# Designing a nanobody against a thioredoxin family loop surface

The surface that matters in this talk is a patch of loops on a thioredoxin family protein from Micrococcales: a greasy leucine at its centre, with small residues and exposed backbone around it. The binder is a nanobody, a single antibody domain whose loops, CDR1 to CDR3, do most of the reaching.

Target: MSEHTLTVLLVPDCPHAAHALDLAQQALVAIGLNATIETLEINDQAQADRLQFAGSPSFHLDGTDLFPTNSPPAIACRVYPTTAGLSGTPDLRDLTDALNAASH

Starting nanobody: QVQLQESGGGLVQAGGSLRLSCVASGRPLSELWNVWFRQAPGKERKFVAAIEGGDTYYAESVKGRFTISRDNAKNTVHLQMNSLKPEDTAVYYCHSYDESEDENYWGKGTQVTVSS

Structure prediction before any mutation:
């Protein structure tokens, strides 16, 4: 059934975790993408390096970061530009646009 | 309770330069993300550049042409804009972001118009 996996990558106790998961669910529904949502906790630098983890939360579709960046992998918070300013999570529209682009 | 005031906008020919300034009161800018956004006519507000601590960040469309900097003594952030293009025409907004409180502050904007 599921052909895609959307992974929400988080540091321990990330204050944006609940909102990030809600955004992931809303985005999949909005574009009708059949995917399983997973969470993955990143708690050491070797793991961050292997996964190219650019900070918490990150969103990976089938292992690929939906918001590509040149930032080095880090166990840290991630900051997203939105129409309302900087935020700890992306706009829903940006997430849906990124999912659409990555799933074609 | 941060107040931000932009200045330095205006009309310039393509290929020219402008320097924007944003003066802050209420809190030191060194404690915050300091950001420039811009909004072209009929479009959404978009990220241009940011400075936080010693790190700078740029939208791909301005990388190499724009430079963000901060003068802590004057509590002011600047945007040096070189090699300006007509597509840079927009209202430029100074923005500060308090990551720990998830709070956003905005200036009123300054118009930049680049003629061909």
């Amino acid at each position: 059934m599921s052909e895609h996996t959307l992974t929400v990558l988080l540091v321990p106790d990330c204050p944006h975790a609940a909102h990030a998961l809600d955004l992931a669910q809303q985005a999949l529904v909005a574009i009708g993408l059949n995917a399983t949502i997973e969470t993955l906790e990143i708690n050491d630098q070797a793991q961050a390096d292997r996964l190219q983890f650019a900070g918490s939360p990150s969103f990976h579709l089938d292992g690929t970061d939906l918001f590509p960046t040149n930032s080095p992998p880090a166990i840290a918070c991630r900051v997203y530009p939105t129409t309302a300013g900087l935020s700890g999570t992306p706009d829903l529209r940006d997430l849906t646009d990124a999912l659409n682009a990555a799933s074609h | 309770q941060v107040q931000l005031q932009e200045s330095g906008g205006g009309l310039v020919q393509a290929g020219g330069s402008l320097r924007l300034s944003c003066v802050a009161s209420g809190r030191p800018l060194s404690e915050l993300w300091n950001v420039w956004f811009r909004q072209a006519p009929g479009k959404e507000r978009k990220f241009v550049a940011a400075i936080e601590g010693g790190d700078t960040y740029y939208a791909e469309s301005v990388k190499g042409r724009f430079t963000i900097s901060r003068d802590n003594a004057k509590n002011t952030v600047h945007l040096q804009m070189n090699s300006l293009k007509p597509e840079d025409t927009a209202v430029y907004y100074c923005h500060s972001y308090d990551e720990s409180e998830d709070e956003n502050y905005w200036g009123k904007g300054t118009q930049v118009t680049v003629s061909s």

Numbers simply count along each chain as shown. At the start, the binder's W33 and V35 in CDR1 and Y97 in CDR3 all packed against the target's L86. H95 and N104, also in CDR3, hydrogen-bonded to that leucine's backbone. F37, F47 and W106, from the framework, covered G85, P81 and A84 nearby, and E44 paired its charge with the target's R93.

Structures and binding effects alike were computed, not measured, and either could be mistaken. Each candidate was compared with the parent, the best design so far.

## Candidate 1: V35W and N104W

Assuming the binder acquired V35W and N104W, the complex with the target was predicted to be much less stable, so the parent stayed. V35 had packed on the target's L86, and N104 had hydrogen-bonded to that residue's backbone. The model could not place either tryptophan reliably. Two bulky rings were probably too much for this space, though the pair can't be separated.

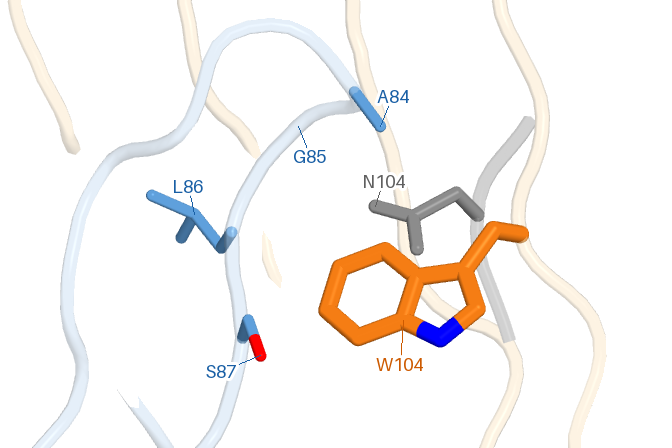
N104W beside the target's A84, G85, L86 and S87, laid onto the earlier design's pose, with the old side chain gray, the new one orange and the target blue. Each close-up shows one of several predicted models, with close polar atoms joined by dashes; the text goes by what most predictions agree on, which may be fewer bonds.

## Candidate 2: W33F and Y97F

The short version for W33F and Y97F: likely much worse binding, and the parent was kept. In the parent, W33 in CDR1 lay on the target's V79 and L86, while Y97 in CDR3 covered those two and S87. Both mutations kept an aromatic ring but trimmed it, one in size and one in polarity. With no dependable pose for the variant, the contacts leave the size of the loss unexplained.

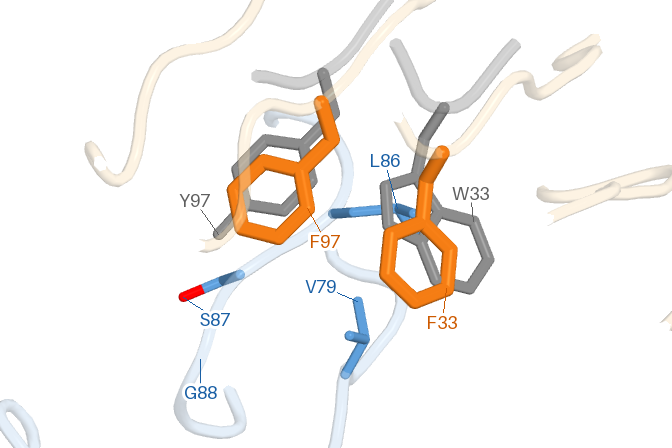
Y97F and W33F beside the target's V79, L86, S87 and G88.

## Candidate 3: W33F

If W33F alone was introduced into the binder, binding to the target was predicted to weaken, and the parent held its place. The new phenylalanine still packed on the target's V79 and L86, just as the tryptophan had. A smaller ring probably covered less of that greasy surface in this setting.

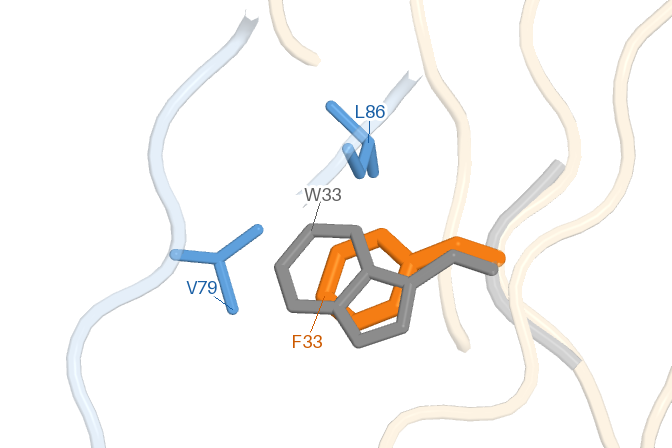
W33F beside the target's V79 and L86.

## Candidate 4: D55R

When you put D55R into the binder, predicted affinity for the target held about level, so the mutation was not carried forward. D55, in CDR2, had no steady contact with the target. The arginine reached across to pack on the target's P72. One contact with a proline, made by a long and flexible side chain, was probably worth little by itself.

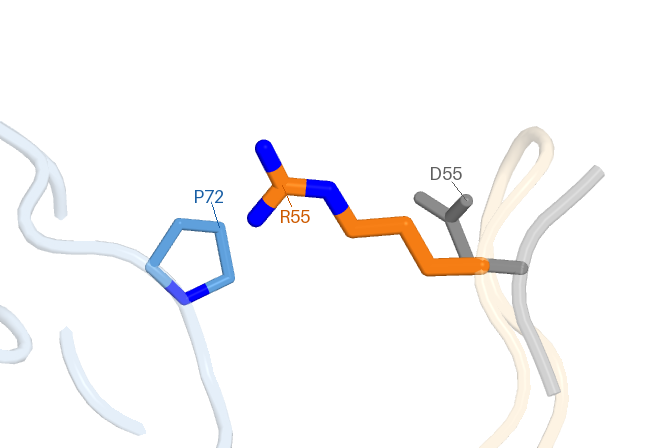
D55R beside the target's P72.

## Candidate 5: H95Y and N104Y

Assuming the binder acquired H95Y and N104Y, the complex was predicted to be less stable, and the parent remained. Both original CDR3 side chains had hydrogen-bonded to the backbone of the target's L86, and H95 had also packed on G85. Neither tyrosine could be placed with confidence. Their extra bulk may have disturbed a close fit, but the two mutations came together and share the blame.

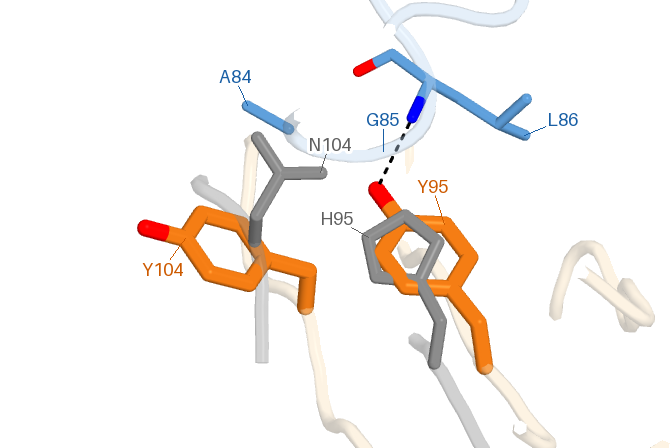
H95Y and N104Y beside the target's A84, G85 and L86.

## Candidate 6: E99W

The short version for E99W: likely no real change, so the parent stayed as it was. E99, in CDR3, had only grazed the target's C77 and V79. The tryptophan packed on C14, P15, H16 and C77, its side chain hydrogen-bonded to the backbone of R78, and its own backbone bonded to H16. The binder's D102 also came to rest on H16. So many new contacts would suggest a gain, and they don't explain why none was predicted.

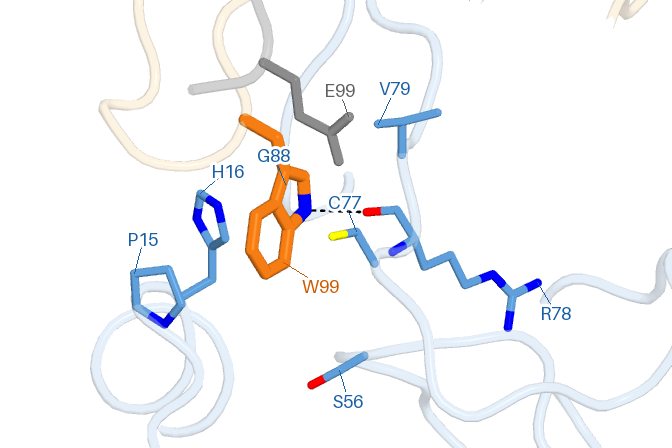
E99W beside the target's P15, H16, S56, C77, R78, V79 and G88.

## Candidate 7: Y97L and D102S

If Y97L and D102S were introduced into the binder, binding to the target was predicted to weaken greatly, and the parent was kept. Y97 had packed on the target's V79, L86 and S87, while D102, further along CDR3, had brushed H16, S87 and G88. The variant had no trustworthy pose. Leucine is greasy but lacks tyrosine's flat ring and hydroxyl, a likely handicap here, though this pair alone could not show which mutation mattered.

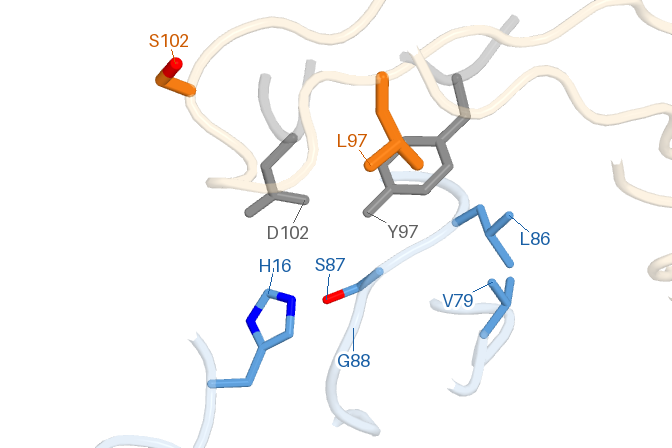
Y97L and D102S beside the target's H16, V79, L86, S87 and G88.

## Candidate 8: Y97I and N104I

When you put Y97I and N104I into the binder, predicted affinity for the target fell sharply, and the parent stood. The first mutation swapped an aromatic ring for a branched aliphatic chain. The second removed the polar group that had hydrogen-bonded to the backbone of the target's L86. Either loss could have hurt, and the uncertain pose gave no way to divide the damage.

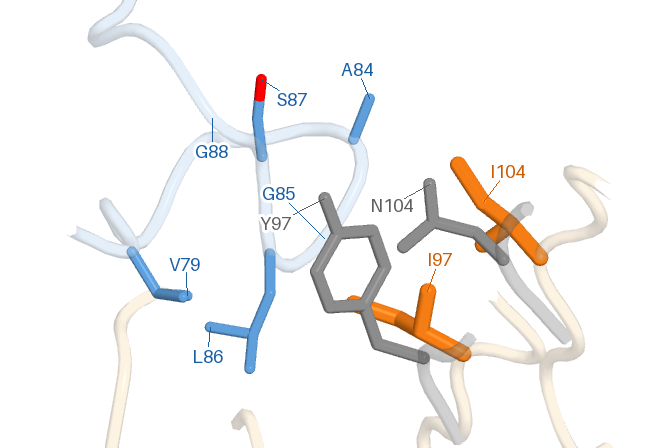
Y97I and N104I beside the target's V79, A84, G85, L86, S87 and G88, laid onto the earlier design's pose.

## Candidate 9: D102T

Assuming the binder acquired D102T, the complex was predicted to be about as stable as before, so the parent was left unchanged. The aspartate had lightly touched the target's H16, S87 and G88, and the threonine kept only a light touch on H16. Since the original contacts were so slight, there was probably little to lose.

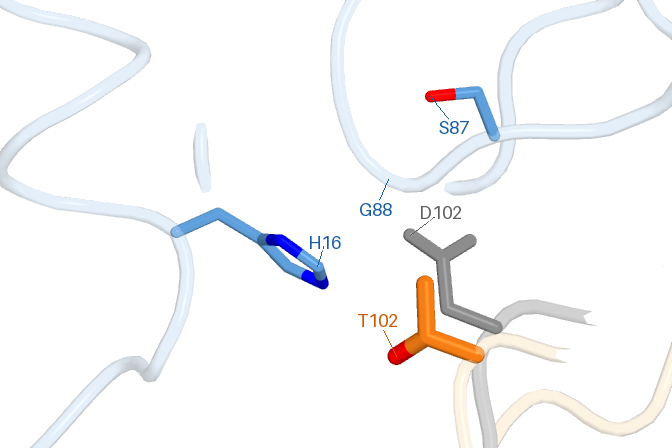
D102T beside the target's H16, S87 and G88.

## Candidate 10: H95K and N104Y

The short version for H95K and N104Y: likely much worse binding, with the parent retained. Candidate 5 had carried the same N104Y with tyrosine at 95, and its predicted loss was smaller. Beside N104Y, then, lysine looked the poorer choice at 95. Its flexible, charged chain probably suited the surface around the target's G85 and L86 less well than a ring, though the pose was again unreliable.

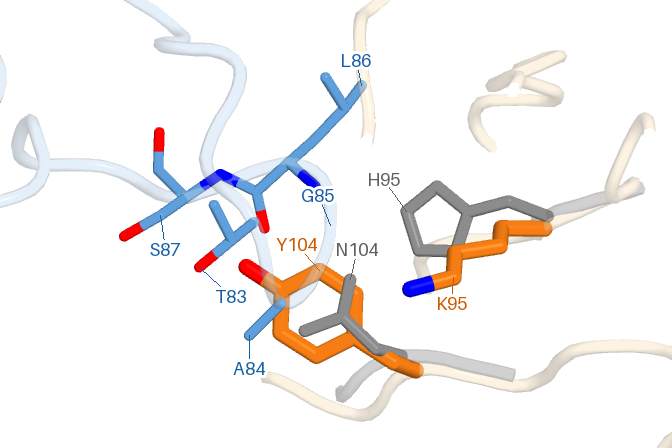
N104Y and H95K beside the target's T83, A84, G85, L86 and S87, laid onto the earlier design's pose.

## Candidate 11: Y97L

If Y97L alone was introduced into the binder, binding to the target was predicted to weaken by a wide margin, and the parent stayed. This isolated the mutation from candidate 7 and showed that it was enough for a large predicted loss. Y97's packing on the target's V79, L86 and S87 probably depended on its aromatic ring, although the model offered no firm pose for the leucine.

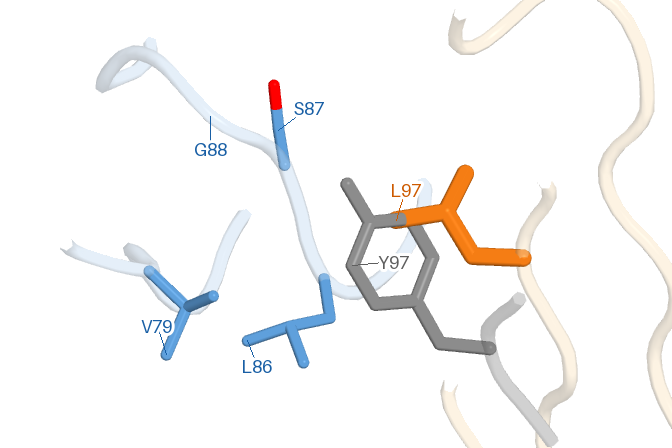
Y97L beside the target's V79, L86, S87 and G88.

## Candidate 12: E99W and N104S

When you put E99W and N104S into the binder, predicted affinity for the target rose, and this design became the new parent. W99 made the same contacts as in candidate 6, from C14 to R78 on the target. S104 gave up the hydrogen bond to L86's backbone and only grazed that residue, while H95 now packed on L86 too. E99W alone had been flat, so the gain probably needed the smaller serine, but N104S was never tried alone.

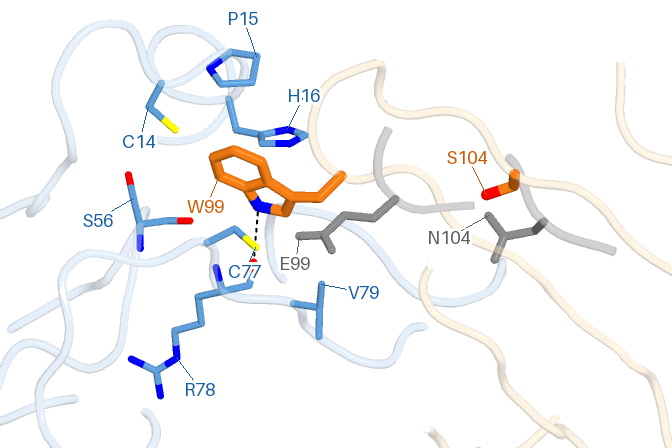
E99W and N104S beside the target's C14, P15, H16, S56, C77, R78 and V79.

## Candidate 13: H95F and Y97W

Assuming the new parent acquired H95F and Y97W, the complex was predicted to be much less stable, so neither mutation was kept. In this parent, H95 hydrogen-bonded to the backbone of the target's L86, and Y97 did the same with G88. Phenylalanine's side chain cannot make such a bond, and tryptophan is bulkier than tyrosine. Either change may have hurt, but without a confident pose they can't be told apart.

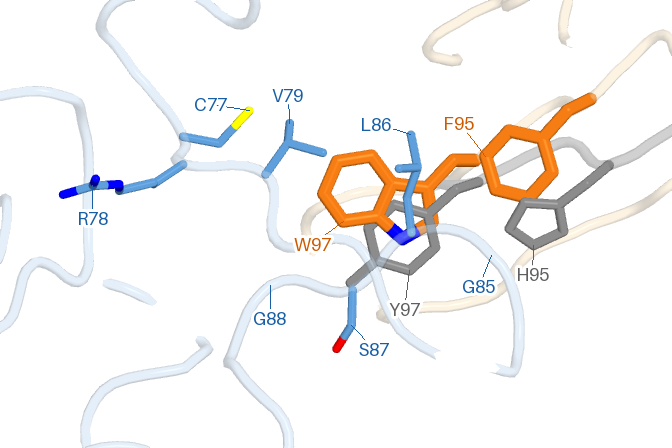
Y97W and H95F beside the target's C77, R78, V79, G85, L86, S87 and G88.

## Candidate 14: Y97F and S100D

The short version for Y97F and S100D: likely no change, and the parent carried on. F97 lost the hydrogen bond to the backbone of the target's G88 but still packed on V79, L86 and S87. At 100, in the same loop, serine and aspartate alike only skimmed P15. The ring at 97 probably mattered more than its hydroxyl.

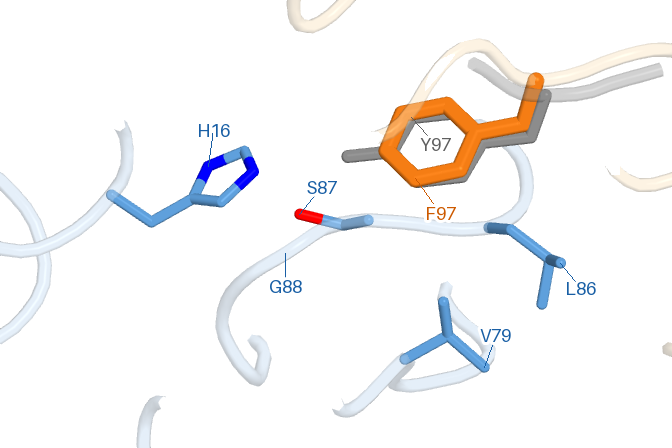
Y97F beside the target's H16, V79, L86, S87 and G88.

## Candidate 15: V35I and Y97F

If V35I and Y97F were introduced into the binder, binding to the target was predicted to weaken greatly, and the parent stayed. Y97F had just been tolerated in this same parent beside S100D, so suspicion falls on V35I. Isoleucine is slightly larger than valine, and the space facing the target's L86 may not have allowed it. The pose was too uncertain to confirm that.

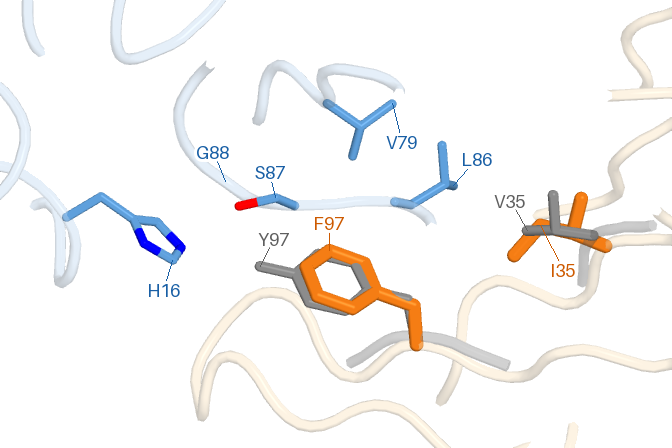
Y97F and V35I beside the target's H16, V79, L86, S87 and G88.

## Candidate 16: W33N and S104K

When you put W33N and S104K into the binder, predicted affinity for the target fell sharply, so the parent was kept. N33 held on to the target's L86 but lost V79. K104 gained a hydrogen bond to L86's backbone, W99 picked up packing on V79, and E44 let go of T83. A small polar side chain probably made a poor substitute for an aromatic one at 33, though S104K may have contributed.

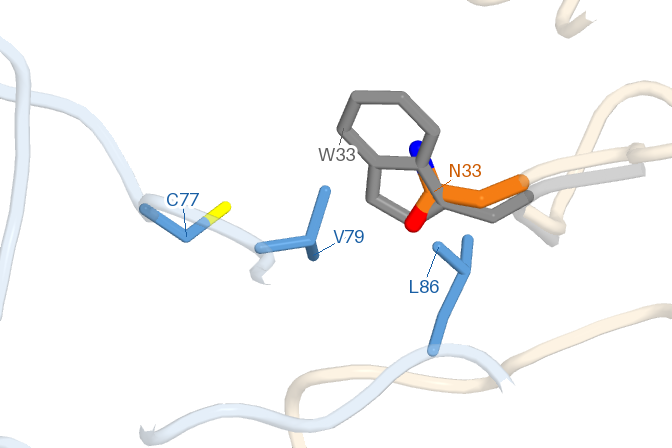
W33N beside the target's C77, V79 and L86.

## Candidate 17: V35A

Assuming the binder acquired V35A, the complex was predicted to be more stable, and the mutation was carried into a new parent. A35 still packed on the target's L86, and the framework residue F37 now packed there as well. The smaller alanine probably left room for that larger ring to come into contact.

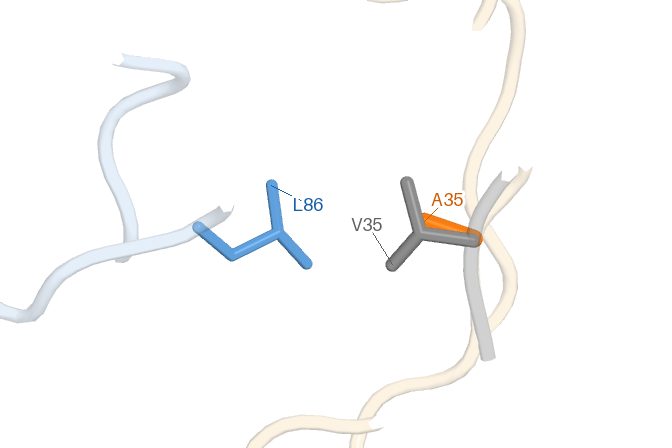
V35A beside the target's L86.

## Candidate 18: W33F and D55R

The short version for W33F and D55R: likely better binding, and both were carried forward. F33 packed on the target's V79 and L86 as W33 had, and added C77. R55 lightly touched S71, P72 and A74, and W99 gained a hydrogen bond to the backbone of S56. On the starting design, W33F had looked harmful and D55R neutral. The change may reflect the pairing or the altered surroundings, and the contacts don't settle which.

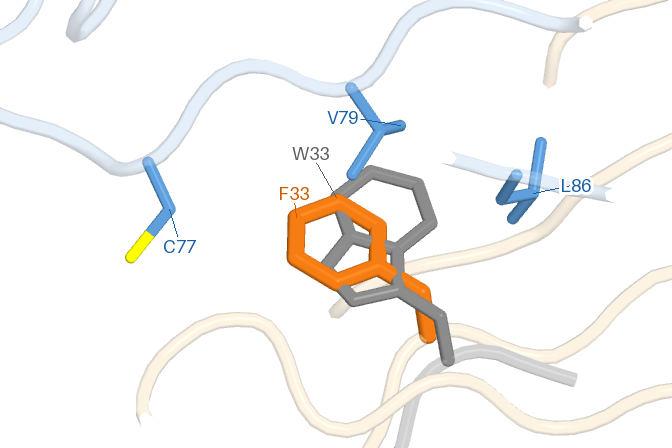
W33F beside the target's C77, V79 and L86.

## The design that came out

The best design overall was this last one, with W33F, V35A, D55R, E99W and N104S, and its predicted binding was far better than the start's.

Final nanobody: QVQLQESGGGLVQAGGSLRLSCVASGRPLSELFNAWFRQAPGKERKFVAAIEGGRTYYAESVKGRFTISRDNAKNTVHLQMNSLKPEDTAVYYCHSYDWSEDESYWGKGTQVTVSS

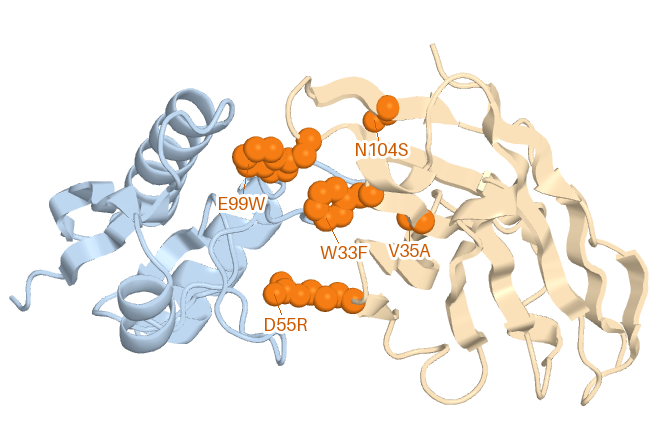
The whole final complex, with the target pale blue, the binder pale orange and the side chains that differ from the start shown as orange spheres.

## What this target wants from a binder

The predictions favor a greasy, closely fitted cluster around the target's L86. Position 97 needs an aromatic ring: leucine alone was costly, while phenylalanine was tolerated in one pairing. Position 33 also favors an aromatic, with the choice between tryptophan and phenylalanine depending on the rest of the design. Position 35 wants to be small. Alanine helped by itself, and the larger side chains fared badly, though always in company.

At 95, histidine is the safe choice, since it both packs and hydrogen-bonds, and every replacement came out worse alongside another mutation. At 104, serine worked beside W99, whereas tryptophan, tyrosine, isoleucine and lysine all appeared in losing pairs. A tryptophan at 99 can reach the second patch, around C14, P15, H16 and C77, but its contacts alone did not bring a predicted gain.

Positions 55 and 102 sit at the edge and tolerate change, so they are poor places to look for large effects. The things to avoid are bulk at 35, loss of the ring at 97 and a small polar residue at 33. Above all, a mutation is best judged again whenever its neighbours change, as W33F showed.